Minibinder variants against a Stella 2Fe-2S iron-sulfur cluster-binding protein

The binder covered a long, cysteine-bearing loop on a 2Fe-2S iron-sulfur cluster-binding protein from Stella, along with nearby strand residues, a short acidic helix and the C-terminal tail. It was a 94-residue minibinder that met this surface with its first and fourth helices. All structures and binding effects described here were computed, not measured.

Target sequence: MTATVRVRRSGQWVSFACADTESLVDAAAAERIYLPASCRSGTCGTCLVRLVEGGVHISAEAWALSAADRDDGFILACQSRPATPELAIDYDD

Starting binder sequence: NSLEEDKRLMLELIVKVIKRRLKRYEGEISEEFRREVEEFLRRIRGAPPSEYRRMAREFYEEYRELVRGNMEMRMIADIIGSIEDNMEEVERLQ

Modelled complex:
Amino acid sequence: MTATVRVRRSGQWVSFACADTESLVDAAAAERIYLPASCRSGTCGTCLVRLVEGGVHISAEAWALSAADRDDGFILACQSRPATPELAIDYDD
Amino acid sequence: NSLEEDKRLMLELIVKVIKRRLKRYEGEISEEFRREVEEFLRRIRGAPPSEYRRMAREFYEEYRELVRGNMEMRMIADIIGSIEDNMEEVERLQ
């Protein structure tokens, strides 16, 4: 399954295609849409973003994502793959 | 987009991530650290993109020991440190 992902960055929505076997960050980069990713320590919250539409599968190794973050609708874009054919993430929210 | 424009866009995204964490961790981090982070954000947003990596590295090195005992402050410091890695990625993919 290949999802359409919409991302809001600095007031602008852009979209990219993302196979359900690849991370949101990697798929965006393939289309020259650069999203914040990993840090020097190997894990960090830099790719935290609010999921505002659709669903994702999050890697079991998503150490930076707390239960409270999940309750508030946050995901780790670098550790997430699409679970629905349409999804939207929002860096402005 | 020019390399500098891509770096400015990436910086603004990471600044938003940091600001969300500052708000979320209000009460969990020292007020002194919060002010130091806010001042850093003001300085780096006003700097030329050529300075982003050095400024992020200096902040990270200065605070990494101080934040060791506080997971919330360490998360913020790690995000700031990641600015260097993300600028290298923008350079590499240009």

Each variant was made from, and compared with, the parent sequence, meaning the best design up to that point. All substitutions were in the binder.

1. Arg20Tyr/Ile79Phe/Asp85Glu/Asn86Tyr was a large predicted loss for binding. In the parent, Arg20 lay against target Phe74 and Ile79 against target Gly45 and Thr46, while Asp85 and Asn86 hydrogen-bonded to the backbone of the target's long loop. The variant could not be placed reliably on the target. Three new aromatic rings may have crowded the interface, but no single substitution could be blamed.

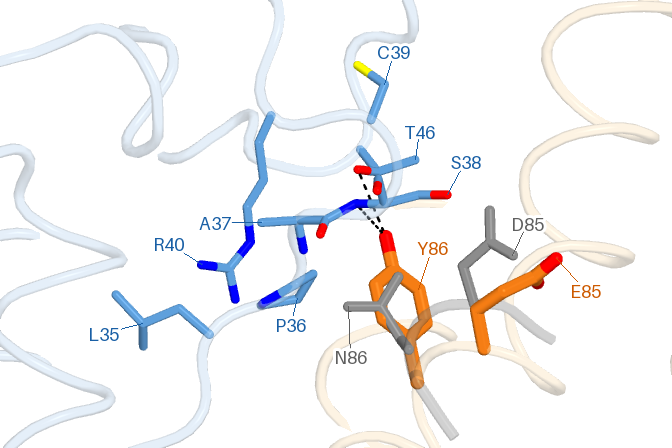
Asn86Tyr and Asp85Glu near target Ala37, Ser38 and Arg40, with old side chains in gray, new ones in orange and target residues in blue. In every panel, a dashed line is a polar contact in that particular model; the text follows the consensus of the predictions, so the two can differ.

2. Per the model, Leu13Trp/Lys16Arg/Arg21Ile/Arg24Gln probably impaired recognition of the target severely. In helix 1, Trp13 kept target Pro36 and Tyr91 and reached across to Thr46, Cys47 and Leu48, and the binder shifted. The salt bridges from positions 16, 21 and 24 to target Asp92, Asp69 and Asp72 disappeared, although binder Arg20 picked up the last two. The bulky indole and the lost charges were both plausible causes.

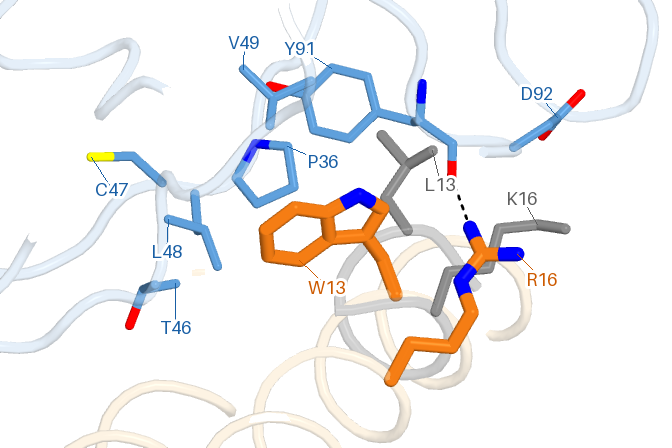
Leu13Trp and Lys16Arg with target Pro36, Leu48, Tyr91 and Asp92.

3. For binding to the target, Leu93Met was predicted to be inconsequential. At the end of helix 4, methionine touched target Tyr34 as leucine had, added Ala29 and gave up a backbone hydrogen bond to Arg32. Either flexible hydrophobic side chain appeared to suit this edge.

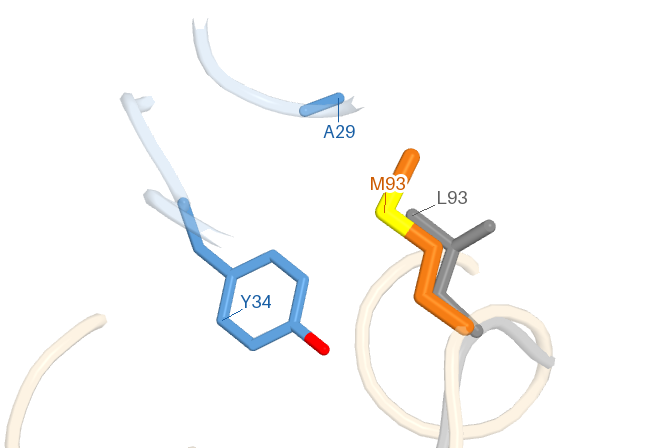
Leu93Met beside target Ala29 and Tyr34.

4. Judged against the parent sequence, the Met10Tyr/Arg20Asn/Arg21His/Asn86Asp variant's modeled hold on the target was far looser. No dependable binding arrangement emerged. Met10 had rested on target Tyr34, Leu35 and Pro36, and Asn86 had bonded to the backbone of target Ala37. Removing two arginines and adding an aspartate may have been a poor match for an acidic target, though the individual effects were unresolved.

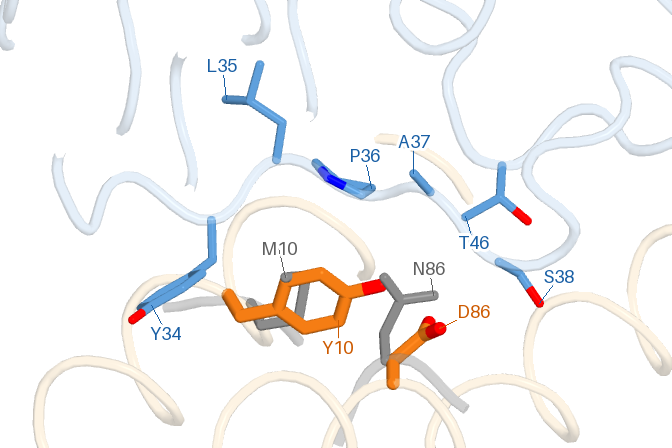
Met10Tyr and Asn86Asp near target Tyr34, Pro36 and Ala37.

5. Checked in silico, Leu9His/Leu13Phe looked like a major downgrade. His9 left target Arg9 to hydrogen-bond with Ser10, and Phe13 exchanged target Arg9 for Leu48 while keeping Pro36 and Tyr91. Binder Asp6, Met10 and Ile14 lost contacts along target Tyr34 to Pro36. As in variant 2, a ring at position 13 may have unsettled helix 1, but His9 could also have been responsible.

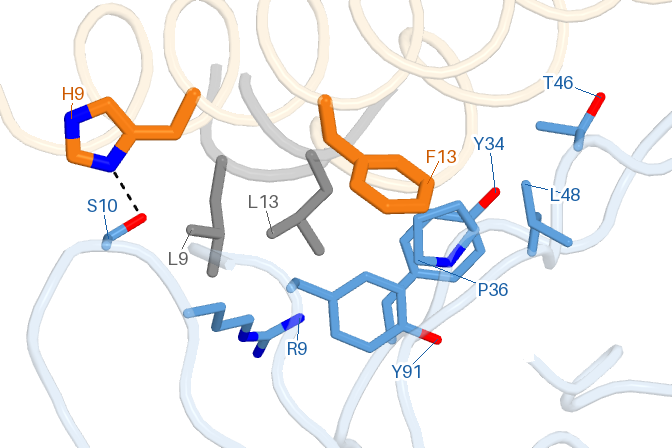
Leu13Phe and Leu9His with target Arg9, Ser10, Pro36, Leu48 and Tyr91.

6. Leu9Phe/Leu13Gln left the binder's predicted hold on the target tighter than the parent's. Leu9 had touched only target Arg9, whereas Phe9 also met Tyr34, Pro36 and Tyr91, a patch chemically well suited to an aromatic ring. Gln13 stayed against Pro36 and Tyr91. The binder shifted, losing some packing by its Asp6 and Met10 but forming salt bridges from Asp6 to target Arg9 and from Arg20 to target Asp69. This variant could not apportion credit between the substitutions, and both were carried forward.

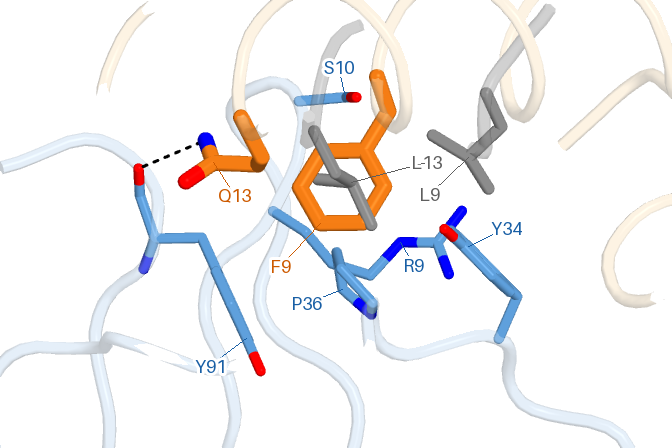
Leu13Gln and Leu9Phe with target Arg9, Tyr34, Pro36 and Tyr91.

7. Val17Ile was computed to be binding-neutral. Valine had only grazed target Gly45, Thr46 and Leu48, and the extra methylene brought real packing against them. That may have been offset by the loss of salt bridges from binder Arg20 and Arg21 to target Asp72 and Asp69. Val17 was kept.

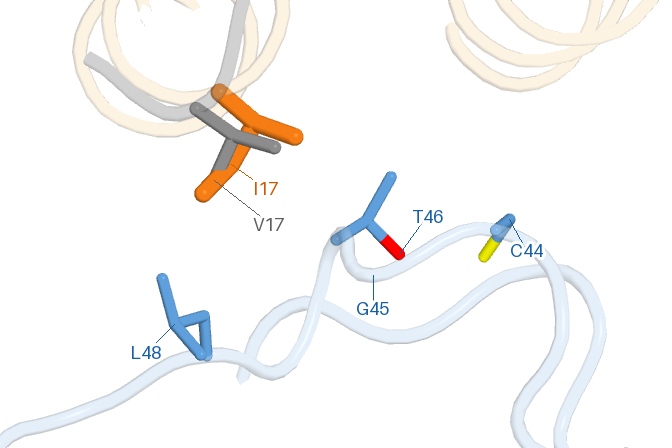
Val17Ile over target Gly45, Thr46 and Leu48.

8. Per the model, Val90Glu probably impaired recognition of the target. Val90, in helix 4, had sat against target Tyr34, which glutamate scarcely reached. Binder Phe9 also came away from target Tyr34 and Pro36. A carboxylate was presumably a poor replacement for a nonpolar group against the tyrosine ring, and new hydrogen bonds elsewhere did not compensate.

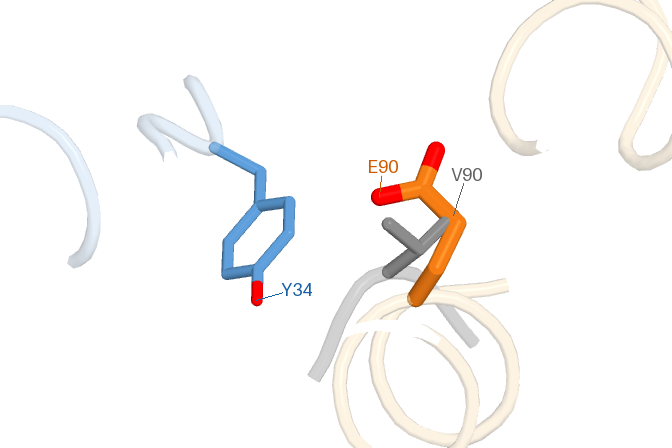
Val90Glu beside target Tyr34.

9. For binding to the target, Tyr60Trp was expected to make no real difference. Tyr60, in helix 3, only brushed target Arg40, and tryptophan made no lasting contact. The position seemed too peripheral for ring size to matter.

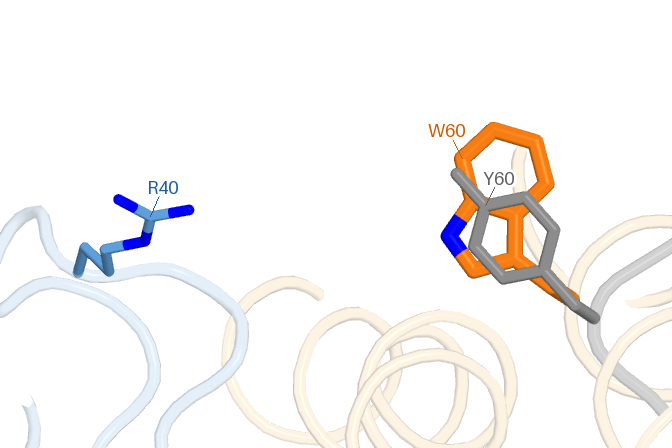
Tyr60Trp near target Arg40.

10. Judged against the parent sequence, the Val90Ile variant's predicted hold was firmer. Isoleucine kept the contact with target Tyr34, and binder Asp6 regained its own contact with that ring. Slightly fuller nonpolar coverage of the tyrosine may have helped. Ile90 joined the parent sequence.

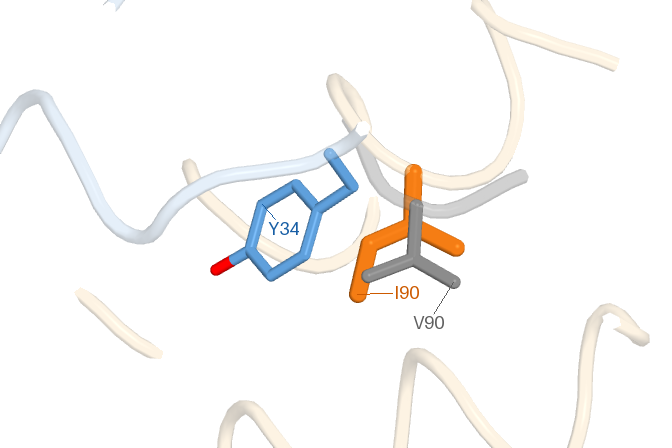
Val90Ile against target Tyr34.

11. Asn1His/Ile14Leu/Arg21Gln/Gln94Met looked like a downgrade in silico. Position 1 remained marginal, Leu14 still lay on target Thr46, and Met94 lost a backbone hydrogen bond to target Arg32. Arg21 had formed a salt bridge with target Asp69 and a hydrogen bond to the Ala64 backbone, and the shorter, neutral glutamine kept neither. That was the likeliest cause, although it was not tested alone.

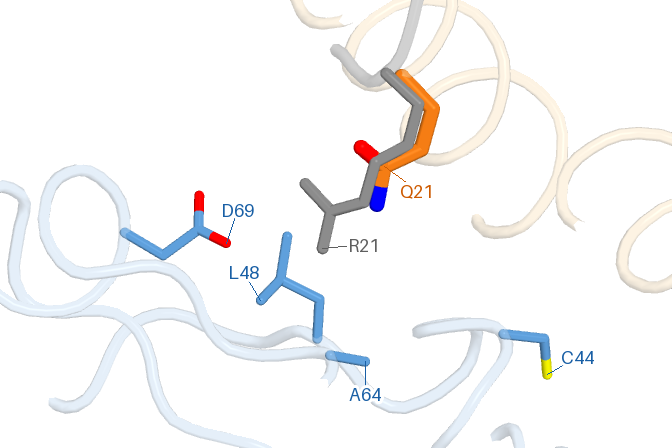
Arg21Gln near target Ala64 and Asp69.

12. Asn1Pro/Arg24Gln/Tyr25Phe/Asp85Ser left the modeled hold on the target tighter than the parent's. Positions 1 and 24 had little contact with the target before or after, and position 25 had none that persisted. Ser85, in helix 4, gave up the aspartate's salt bridge and hydrogen bond to target Arg40, while binder Arg20 gained packing on target Asp69. The contacts did not explain the improvement. All four substitutions were carried forward.

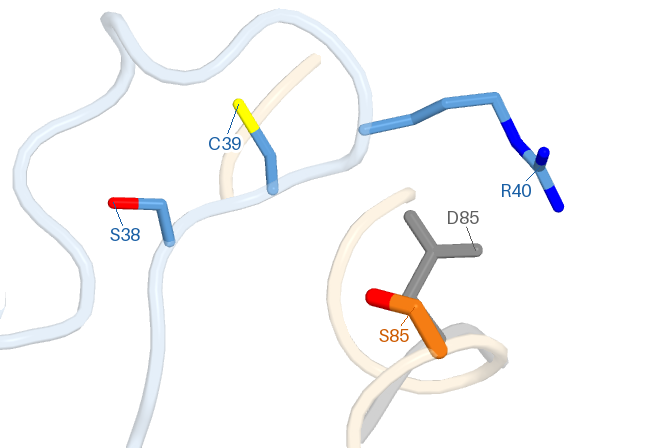
Asp85Ser near target Ser38, Cys39 and Arg40.

13. Glu5Gly was binding-neutral in the prediction. Near the start of helix 1, Glu5 had only skimmed target Arg9, so removing its side chain apparently cost little. The parent was retained.

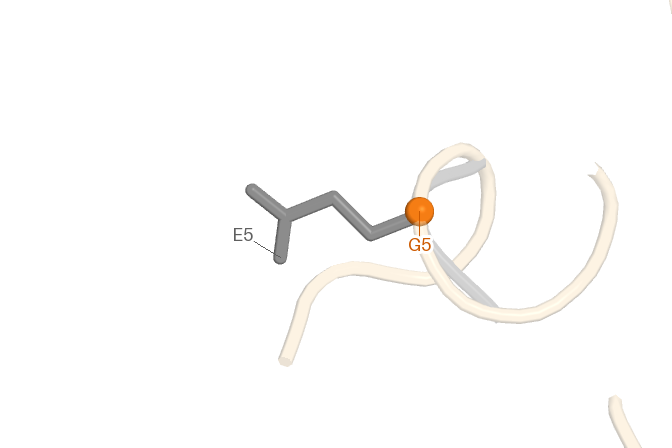
Glu5Gly, with no target residue close enough to be drawn.

14. Per the model, Val17Leu/Arg20Tyr/Met75Ile/Leu93Tyr probably weakened recognition of the target greatly. Leu17 settled on target Thr46 and Leu48, Ile75 moved from target Ala64 to Trp63, and Tyr93 added target Arg32 and Ile33 to its packing. Tyr20 replaced the arginine's salt bridges to target Asp69 and Asp72 with hydrogen bonds. The added packing evidently did not help enough, and lost charge pairing was one possible explanation.

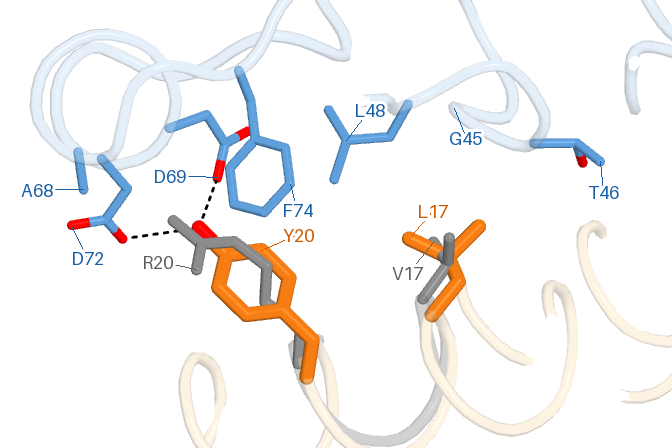
Arg20Tyr and Val17Leu with target Thr46, Leu48, Asp69, Asp72 and Phe74.

15. For binding to the target, Met71Tyr was inconsequential in the model. Met71, in helix 4, had no consistent partner on the target, and tyrosine only just reached target Trp63, probably too lightly to contribute.

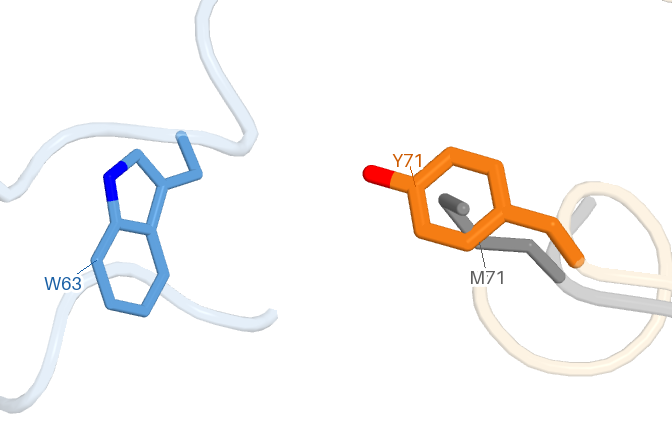
Met71Tyr near target Trp63.

16. Judged against the parent sequence, the Ile90Val variant's computed hold was neither firmer nor looser. Valine still touched target Tyr34, while binder Asp6 lost that contact and binder Arg92 gained a backbone hydrogen bond to target Arg32. Since this reversed variant 10 without a clear penalty, isoleucine's advantage was probably small or dependent on the surrounding sequence. Ile90 stayed.

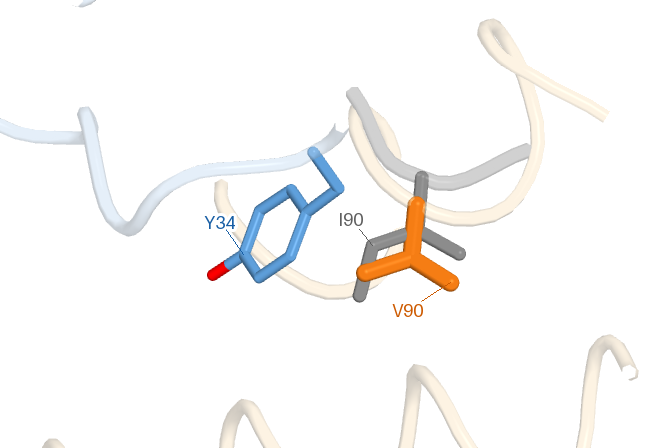
Ile90Val beside target Tyr34.

17. Checked in silico, Phe9Leu/Gln13Glu/Lys16Ser/Arg21Asp looked like a steep downgrade. The modeling found no trustworthy placement for the binder. The variant removed the Phe9 ring, altered two residues that had hydrogen-bonded to the backbone of target Tyr91, and reversed the charge facing target Asp69. Lost packing and repulsion from the target's aspartates could both have contributed.

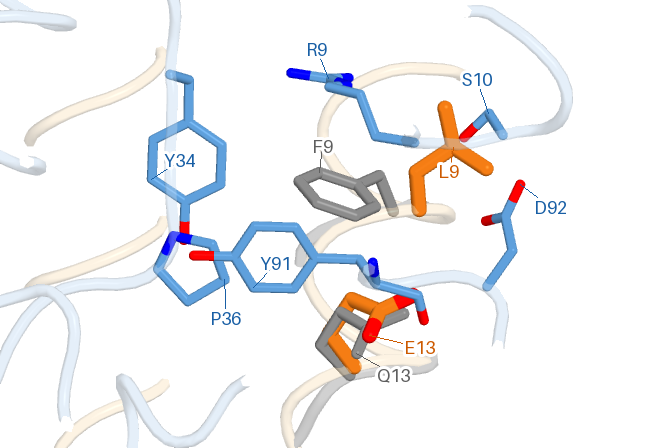
Gln13Glu and Phe9Leu, overlaid on the parent's pose, with target Arg9, Tyr34, Pro36 and Tyr91.

18. Asp6Asn/Gln13Leu/Arg21Gln/Leu93Val left the predicted hold on the target much looser than the parent's. Asn6 and Gln21 lost the salt bridges to target Arg9 and Asp69, and Val93 no longer reached target Ala29 or Arg32. Leu13 could not make the glutamine's hydrogen bond to the target Tyr91 backbone. Binder Phe9, though unchanged, came off target Arg9, Tyr34 and Pro36, suggesting that its fit depended on its neighbors.

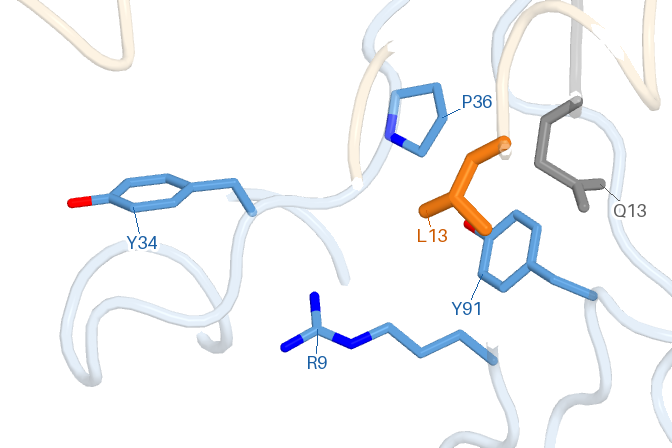
Gln13Leu with target Arg9, Pro36 and Tyr91.

19. Phe9Gln was a predicted loss for binding. Glutamine hydrogen-bonded to target Arg9 but abandoned Tyr34, Pro36 and Tyr91, and binder Asp6 lost its salt bridge. As a single substitution, it gave the clearest evidence that the ring at position 9 contributed more than a polar contact could.

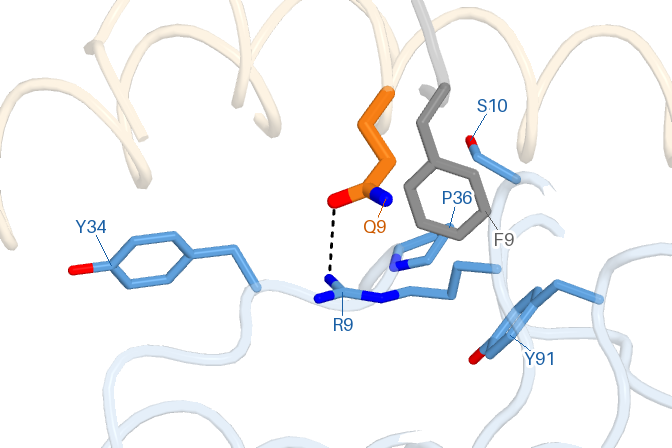
Phe9Gln with target Arg9, Tyr34, Pro36 and Tyr91.

The best design overall was variant 12, which differed from the start by Asn1Pro/Leu9Phe/Leu13Gln/Arg24Gln/Tyr25Phe/Asp85Ser/Val90Ile. It was predicted to bind far better than the starting design, and its interface was modeled with confidence.

Final binder sequence: PSLEEDKRFMLEQIVKVIKRRLKQFEGEISEEFRREVEEFLRRIRGAPPSEYRRMAREFYEEYRELVRGNMEMRMIADIIGSIESNMEEIERLQ

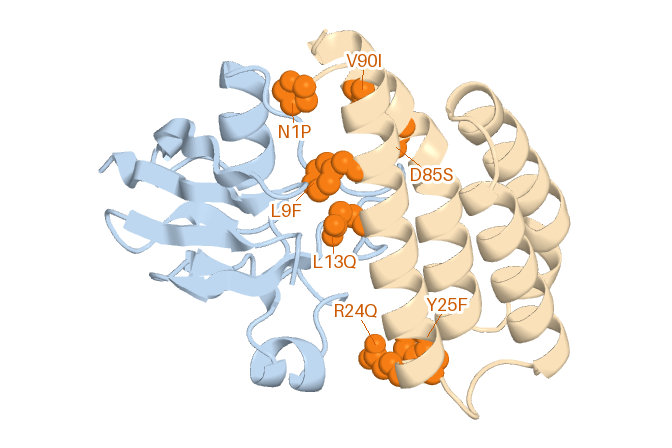
The final complex, with the target in pale blue, the binder in pale orange and side chains that differ from the start as orange spheres.

The predictions favored a binder that surrounded target Tyr34 and Pro36. The best-supported features were phenylalanine at binder position 9, spanning target Arg9, Tyr34, Pro36 and Tyr91, and isoleucine or valine at position 90 against Tyr34, with leucine or methionine nearby at 93. Binder Ile14, Met75, Ile79, Ser82 and Asn86 completed the contact surface, but were never varied alone.

On evidence from combined substitutions, the predictions also favored Gln13 and Lys16 at the target Tyr91 backbone, Asp6 opposite target Arg9, and arginines at 20 and 21 facing the acidic helix that carries target Asp69 and Asp72. They disfavored glutamine at 9 and glutamate at 90, as well as every variant that placed an aromatic ring at 13 or replaced Arg20 or Arg21. The substitutions tried at peripheral positions 5, 60 and 71 made little predicted difference.